The target was a response regulator transcription factor from Methylorubrum, possibly a single domain of it.

Target sequence: MPLFPSSLIYVVDDDPAVLHSTCFLFESAGHRAVAFASGEACLTAFPGPSPAVVLLDQIMPGLDGIEVFVRLRHLDPRVPVVLVTGHPNPSIRRRAHAAGIFLVEKPLALDDLSGLIAAGRNDRERLWSGEE

Starting binder sequence: MSFEEHIERIERLARRGEYDEFAEAIREFVMDQGREQGLSDEVIEIAMPIVFILYAYSVLKRLQ

Predicted starting complex, target first:
């Protein structure tokens, strides 16, 4: 069931399994998903057709997600970006806040969508808590 | 409502199959998360459809 009209979504993650699962999820919901295996690859698509949103993993080799976001803002200052992380901490939260990027933490962000089942036995409070 | 309280509520509603309330709880959680990060309601609403899907899918998949 589509939640809104079909949209173009860019998915950026260095893990091929996460890319596949995430793209499958949004395509099943009626959207078009384009996968990028790195921040650098995603940046080369700009300027171009503007996606409705960029889903951006924080932990990647090379440019991390926040570094990619800063560069995307220069290339397309209005494109919405959501930063996803399975390992939130005060440093990531401060950096995301300073950058003005929406940060998505647990339960969605842990390493990939399929990995959340395995993570259910860990100390969720320490991973989720506002240790701010 | 705290982050943990939101998650517990969402998981409980999903386990019970109360999907109208589940959807509303996810929406409230996304609004609170964005506000805590200093984002305007306008920015949060732009991201809402996508972030909603991410949270909903993750919770439902964990309960399978």
């Amino acid at each position: 069931m589509p939640l809104f009209p079909s949209s173009l979504i860019y998915v950026v993650d260095d893990d091929p399994a996460v890319l596949h699962s995430t793209c499958f999820l949004f395509e099943s919901a009626g959207h078009r998903a384009v996968a990028f295996a790195s921040g650098e690859a995603c940046l080369t698509a700009f300027p171009g057709p503007s996606p409705a949103v960029v889903l951006l993993d924080q932990i990647m080799p090379g440019l991390d997600g926040i570094e990619v976001f800063v560069r995307l803002r220069h290339l397309d200052p209005r494109v919405p970006v959501v930063l996803v992380t399975g390992h939130p901490n005060p440093s990531i939260r401060r950096r995301a806040h300073a950058a003005g990027i929406f940060l998505v933490e647990k339960p969605l962000a842990l390493d990939d969508l399929s990995g959340l089942i395995a993570a259910g036995r860990n100390d969720r409070e320490r991973l989720w808590s506002g240790e701010e | 409502m705290s982050f943990e309280e939101h998650i517990e509520r969402i998981e409980r509603l999903a386990r019970r199959g109360e999907y109208d309330e589940f959807a509303e709880a996810i929406r409230e959680f996304v609004m609170d998360q964005g506000r805590e990060q200093g984002l305007s309601d306008e920015v949060i609403e732009i991201a809402m459809p996508i972030v909603f899907i991410l949270y909903a899918y993750s919770v439902l998949k964990r309960l399978q």

All structures and outcomes below were computed rather than measured, so every statement about binding is a prediction from a modeled interface.

## Round 1

L39->V + Y57->H altered the binder's loop and helix 3. Neither old residue had assignable contacts, because the starting design could not be placed reliably. The variant ranked better and became the current lead. V39 rested against target F102 and H57 against target L25. The smaller side chains may have fitted more easily, though neither was tested alone.

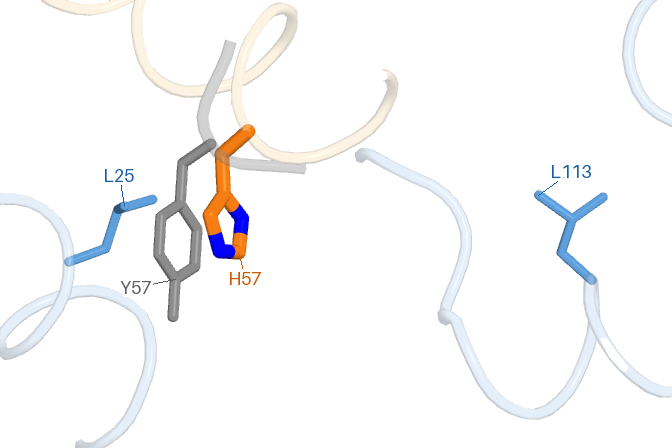
Y57->H beside target L25 and L113, with the old side chain gray, the new one orange and target residues blue. The close-ups each come from a single predicted structure, whose polar contacts are dashed; the text goes by what most predictions agree on, which may be fewer bonds.

## Round 2

R15->K + I44->S + A47->G changed binder R15, which had no consistent partner, and I44 and A47, which both contacted target F102. The result ranked far worse, with no dependable binding position. Stripping nonpolar surface from beside F102 was a plausible cause, and glycine may also have loosened helix 3.

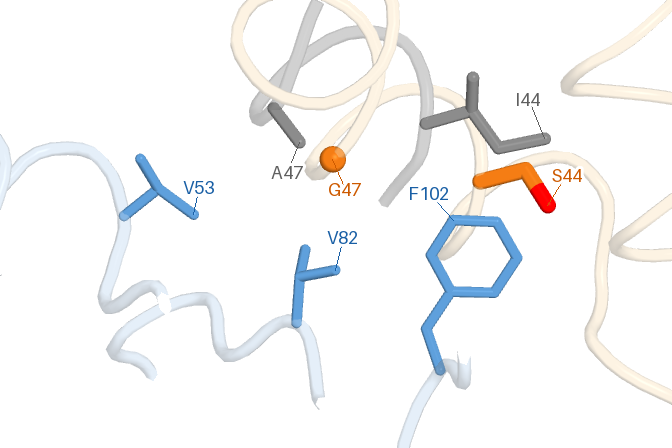
A47->G and I44->S near target V53, V82 and F102.

## Round 3

In V30->I + I50->V + L63->V, binder V30 had touched target F102, I50 had met target I9, F26, H31, V53 and L55, and L63 had no regular contact. Predicted binding was better, and all three substitutions were kept. The binder shifted, with I30 still against F102, V50 against I9, F26 and V53, and V63 unengaged. Valine may have seated more comfortably in this hydrophobic patch, but its contribution was not isolated.

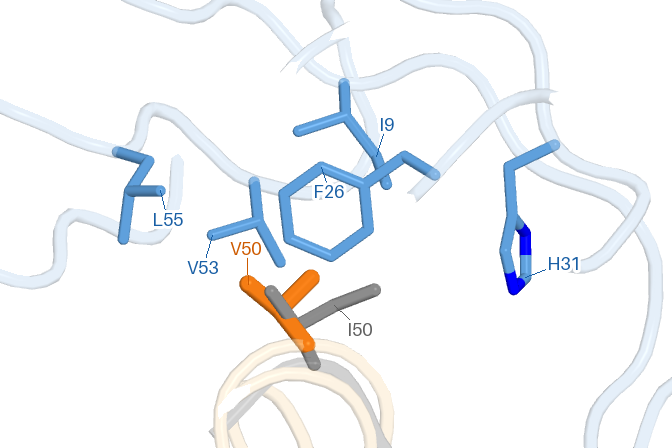
I50->V among target I9, F26, H31, V53 and L55.

## Round 4

I46->A shortened a helix 3 side chain lying against target P80. This design ranked better and replaced the current lead. A46 still reached P80, suggesting that the extra bulk was unnecessary and that alanine's strong helical preference helped.

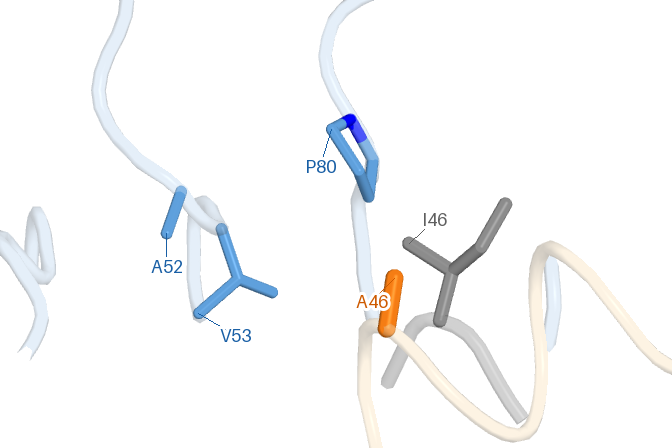
I46->A beside target A52, V53 and P80.

## Round 5

The next substitutions were Q37->M + V50->I + Y55->F + H57->Y. Binder Q37 had contacted target F102 and L103, hydrogen bonding to the L103 backbone and, through its own backbone, to target H97. V50 had occupied the hydrophobic patch and H57 had touched target L25. Y55 had met target V104 and P107 and hydrogen bonded to the E105 backbone.

The variant ranked far worse and could not be positioned reliably. Removing polar groups while restoring two bulkier residues offered several possible causes.

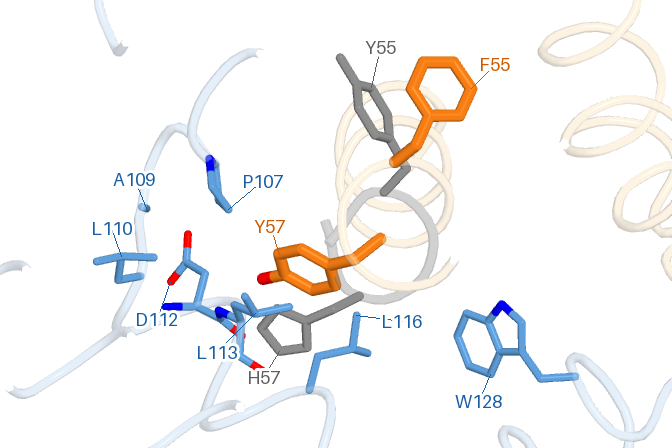
H57->Y and Y55->F, with target residues including P107, L110, L113 and W128.

## Round 6

P49->V replaced a helix 3 proline that lay against target F4. Predicted binding was far worse. The binder moved, bringing V49 to target V104 and L108, while binder F52 left target L3 and F4 and the Q37 bond to H97 disappeared. Proline may have shaped the helix in a way that held these contacts together.

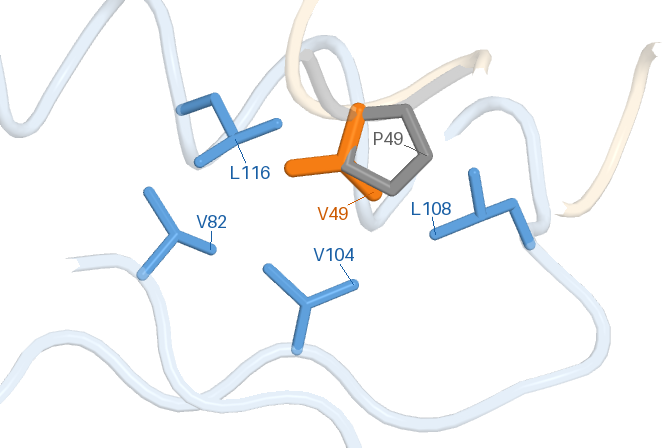
P49->V near target V82, V104, L108 and L116, with the old binder superimposed on the new pose.

## Round 7

F3->I + A23->T + S58->N changed binder F3, which touched target E105, the unengaged A23, and S58, which touched target P107. The design ranked worse. None of the new residues held a contact, and in the shifted complex binder L54 and Y55 left P107, with Y55 also losing its E105 hydrogen bond. Loosening along this stretch of the target may have contributed.

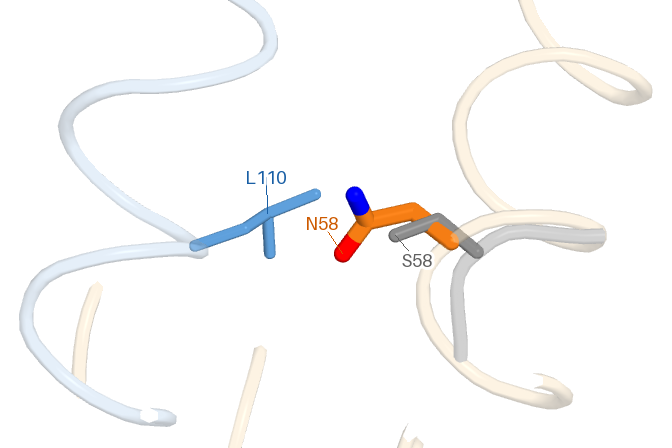
S58->N near target L110, with the old binder superimposed on the new pose.

## Round 8

F52->V + I53->D altered neighboring helix 3 residues. F52 had contacted target L3, F4 and W128, and I53 had contacted target L25, F26 and A29. The pair was predicted to bind far worse. V52 found no lasting partner, D53 hydrogen bonded to target H31, and the binder moved. The new bond probably could not repay the cost of losing an aromatic ring and placing a charge by a nonpolar surface.

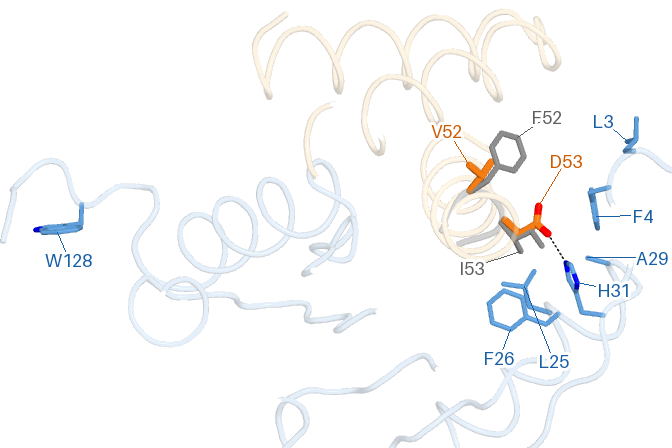
I53->D and F52->V with target L3, F4, L25, F26, A29, H31 and W128.

## Round 9

A47->W + V50->F placed aromatic rings at binder A47, beside target F102, and V50, against target I9, F26, V53 and L55. This variant ranked far worse, and no trustworthy complex emerged. The rings were probably too large for this closely fitted face of helix 3.

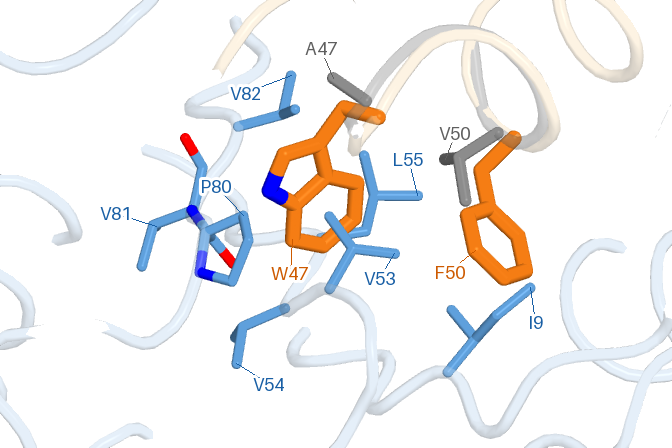
V50->F and A47->W near target I9, V53, L55, P80 and V82, with the variant superimposed on the earlier pose.

## Round 10

A47->T alone modestly enlarged the binder residue next to target F102. The ranking was essentially unchanged, and the current lead stayed. T47 met target P80 and V82 instead, while binder F3 lost target E105 and Y55 lost both P107 and its E105 hydrogen bond. Gains and losses appeared to balance.

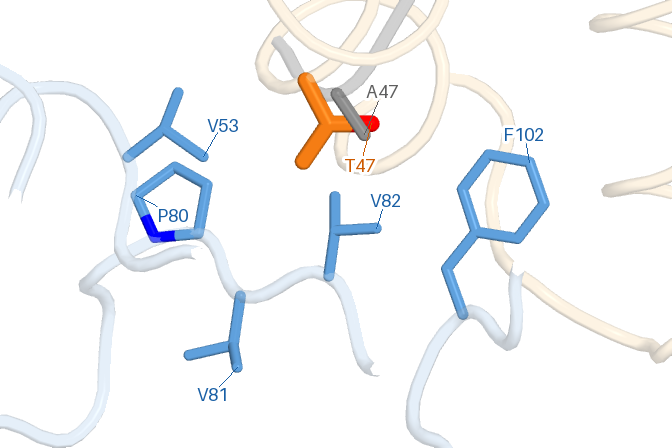
A47->T among target V53, P80, V81, V82 and F102.

## Round 11

V43->Q changed a helix 3 residue with no consistent target contact. Predicted binding stayed about level, and the substitution was not kept. Q43 only grazed target R78, P80 and V81, consistent with a peripheral position that tolerated a polar side chain.

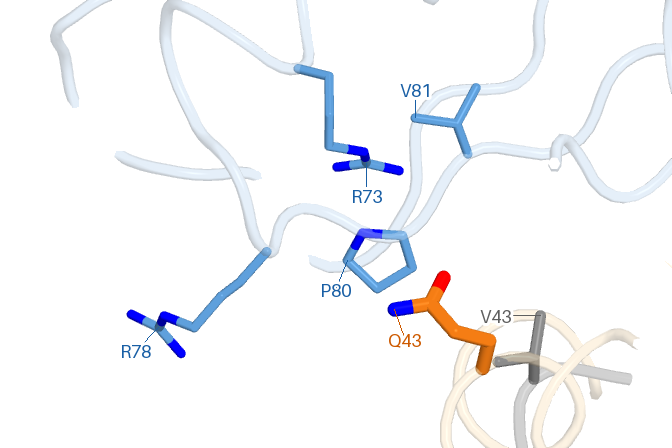
V43->Q near target R73, R78, P80 and V81.

## Round 12

M48->K + Y55->F changed binder M48, which lay against target F4, and Y55, which contacted target V104, P107 and the E105 backbone. The combination ranked worse. K48 had no stable partner, and F55 retained only P107. Either the charge beside F4 or the missing tyrosine hydroxyl could have been responsible.

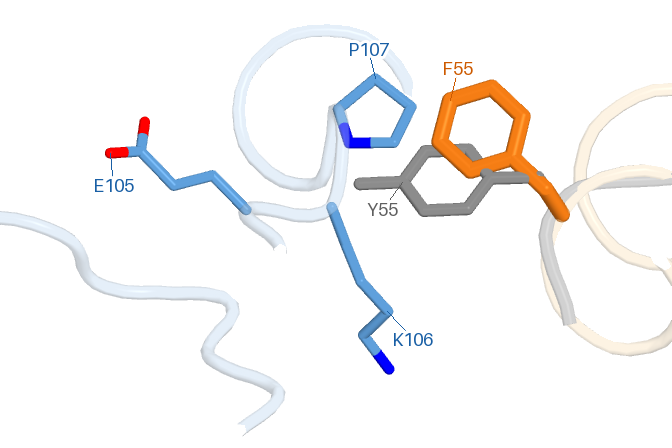
Y55->F beside target E105, K106 and P107, with the old binder superimposed on the new pose.

## Round 13

In I30->V + A47->N + P49->E + K61->L, binder I30 and A47 had touched target F102, P49 had touched target F4, and K61 had brushed target A109, D111, D112 and R124. The design was predicted to bind far worse.

V30 and N47 kept F102, with N47 adding target V82. E49 hydrogen bonded to target H31, and L61 reached target D112 and L116. However, binder V50 lost I9, and F52 lost L3 and F4. As in round 6, removing the proline was a likely contributor.

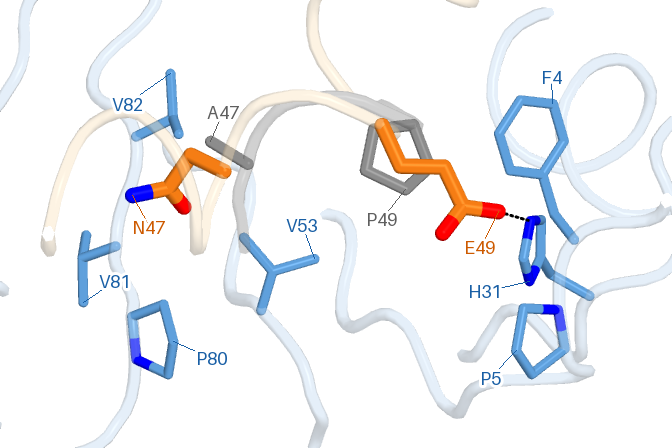
A47->N and P49->E near target F4, H31, V53, P80 and V82.

## Round 14

Y55->Q replaced the binder tyrosine that contacted target V104 and P107 and bonded to the E105 backbone. It ranked worse. Q55 only skimmed V104 and E105, suggesting that a flexible polar side chain could not replace the ring's broad surface.

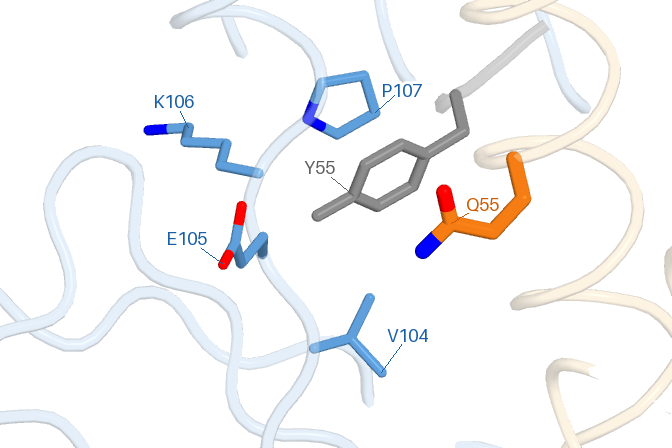
Y55->Q beside target V104, E105, K106 and P107.

## Round 15

D20->R + L54->S + Y55->L + S58->N changed the binder's unengaged D20 and three helix 3 residues touching target P107. L54 had also contacted target F26, L55 and L110, and Y55 had also met V104 and E105. Predicted binding was worse.

In the shifted complex, R20 formed a salt bridge with target E132 and binder L55 met target L108, but S54 and N58 made only glancing contacts. The lost hydrophobic packing probably outweighed a salt bridge at the target's chain end.

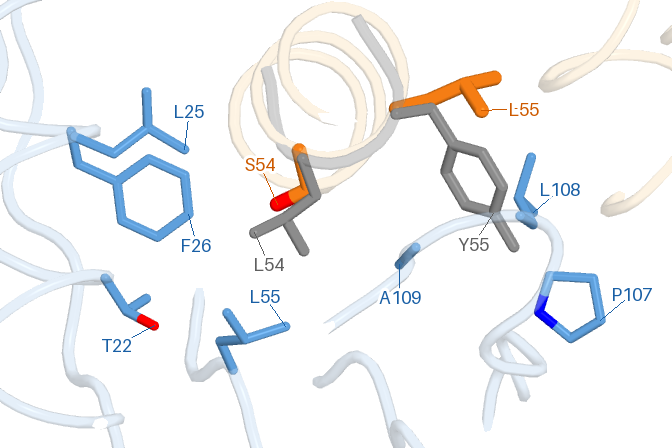
L54->S and Y55->L with target residues including F26, L55, P107 and L108.

## Round 16

F3->T + R27->M + A47->T + S58->D changed binder F3, which touched target E105, the unengaged R27, A47 beside target F102, and S58 beside target P107. The variant ranked better and became the current lead.

T3 had no regular partner, M27 reached target F4, and T47 met target P80 and V82. D58 kept P107 and hydrogen bonded to the target L108 backbone. The binder shifted so that its I7, F29 and Y55 gathered around L108, while Y55 gave up its E105 bond. Since A47->T alone had been neutral, the gain probably depended on the other substitutions or their combination.

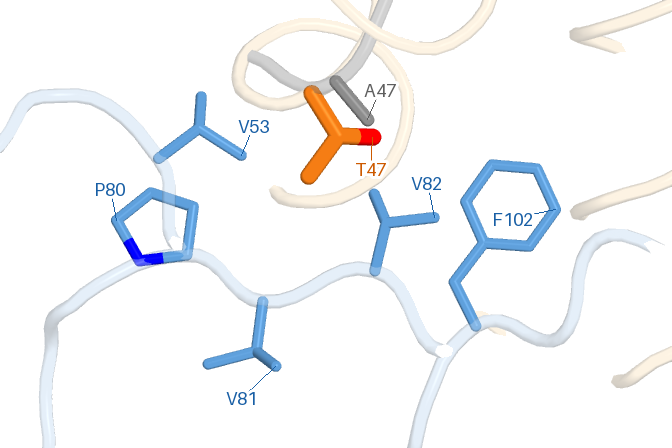
A47->T among target V53, P80, V81, V82 and F102.

## Round 17

In I7->L + L54->F + V59->I + R62->E, binder I7 had contacted target L108 and L110, L54 had contacted target F26, L55 and K106, and V59 and R62 had grazed L108. The design ranked worse.

The binder moved, with F54 adding target T22, L25 and V84, L7 and E62 reaching target L113, and E62 hydrogen bonding to target S114. I59 remained marginal. Binder D58 lost P107 and its L108 bond, which the wider contact may not have offset.

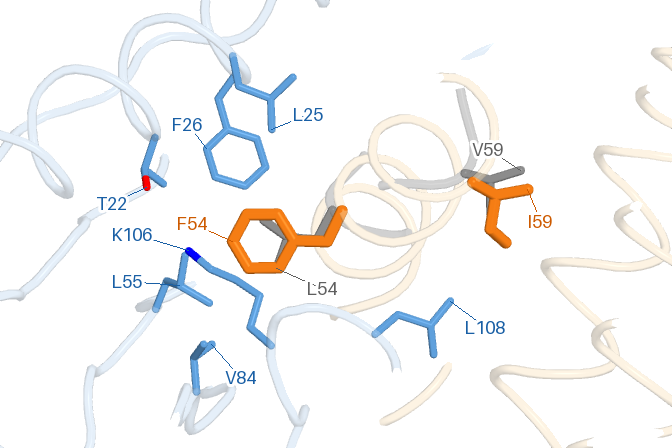
L54->F and V59->I with target T22, L25, F26, L55, V84, K106 and L108.

## Round 18

P49->A exchanged the binder proline against target F4 for a small, helix-favoring residue. Predicted binding was far worse, and the binder could no longer be placed with confidence. Since valine had also fared badly, proline's ring or backbone geometry seemed to matter more than size alone.

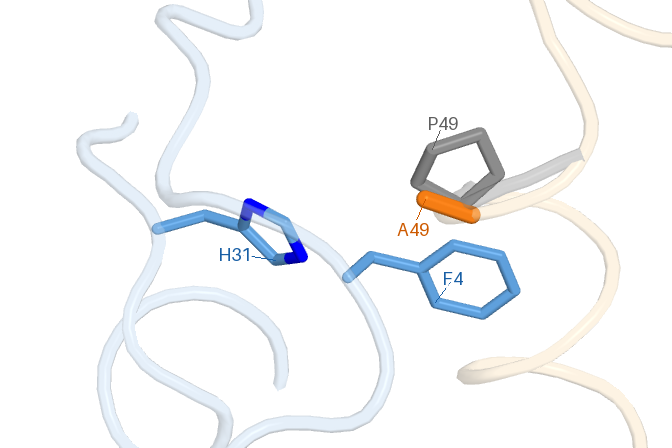
P49->A near target F4 and H31, with the variant superimposed on the earlier pose.

## Round 19

Q37->L + A46->E + V50->N + Y55->F changed binder Q37, bonded to target H97 and L103, A46 beside target P80, V50 in the hydrophobic patch, and Y55 against target V104 and L108. The variant ranked far worse and lacked a dependable binding position. Polar groups at nonpolar sites and the loss of the glutamine amide were both plausible causes.

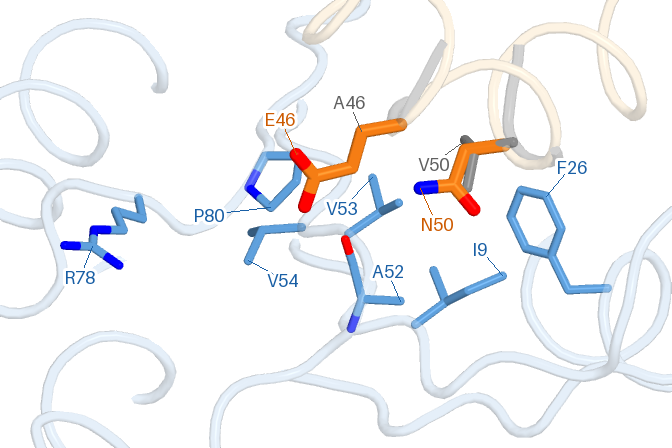
V50->N and A46->E near target I9, F26, V53, R78 and P80, with the variant superimposed on the earlier pose.

## Final design

The round 16 design was the best overall, carrying the substitutions from rounds 1, 3, 4 and 16. It ranked far better than the start and had a confidently predicted interface.

Final binder sequence: MSTEEHIERIERLARRGEYDEFAEAIMEFIMDQGREQGVSDEVIEATMPVVFILYAHDVLKRVQ

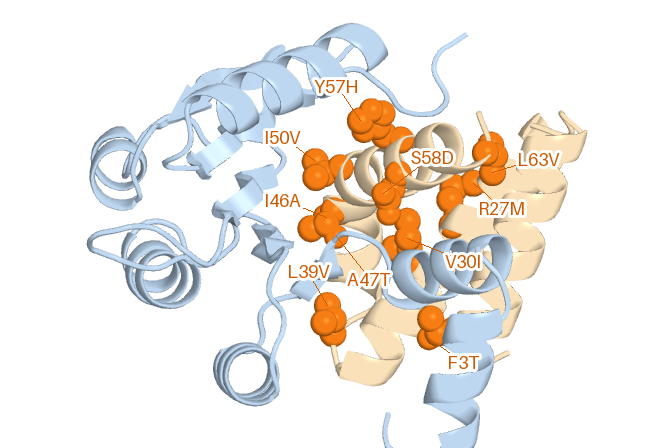
The final complex, with the target pale blue, the binder pale orange and side chains that differ from the start as orange spheres.

The predictions favored a largely nonpolar helix 3 on the binder. Its V50, I53 and L54 surrounded target F26, and V51 met target V82 and V104. Small residues suited the positions near target P80, with alanine at 46 and alanine or threonine at 47. Binder M27, M48, P49 and F52 covered target F4, while I30, V39 and I44 covered target F102.

Single substitutions gave the firmest support, favoring proline at 49, alanine over isoleucine at 46, and tyrosine over glutamine at 55. The hydrogen bonds from binder Q37 and D58 to the target backbone, and H57 against target L25, appeared useful but were never isolated.

Above all, the predictions argued against replacing P49. Combined substitutions also cautioned against aromatic bulk at 47 and 50, and against polar or charged residues at 44, 48, 50, 53 and 54.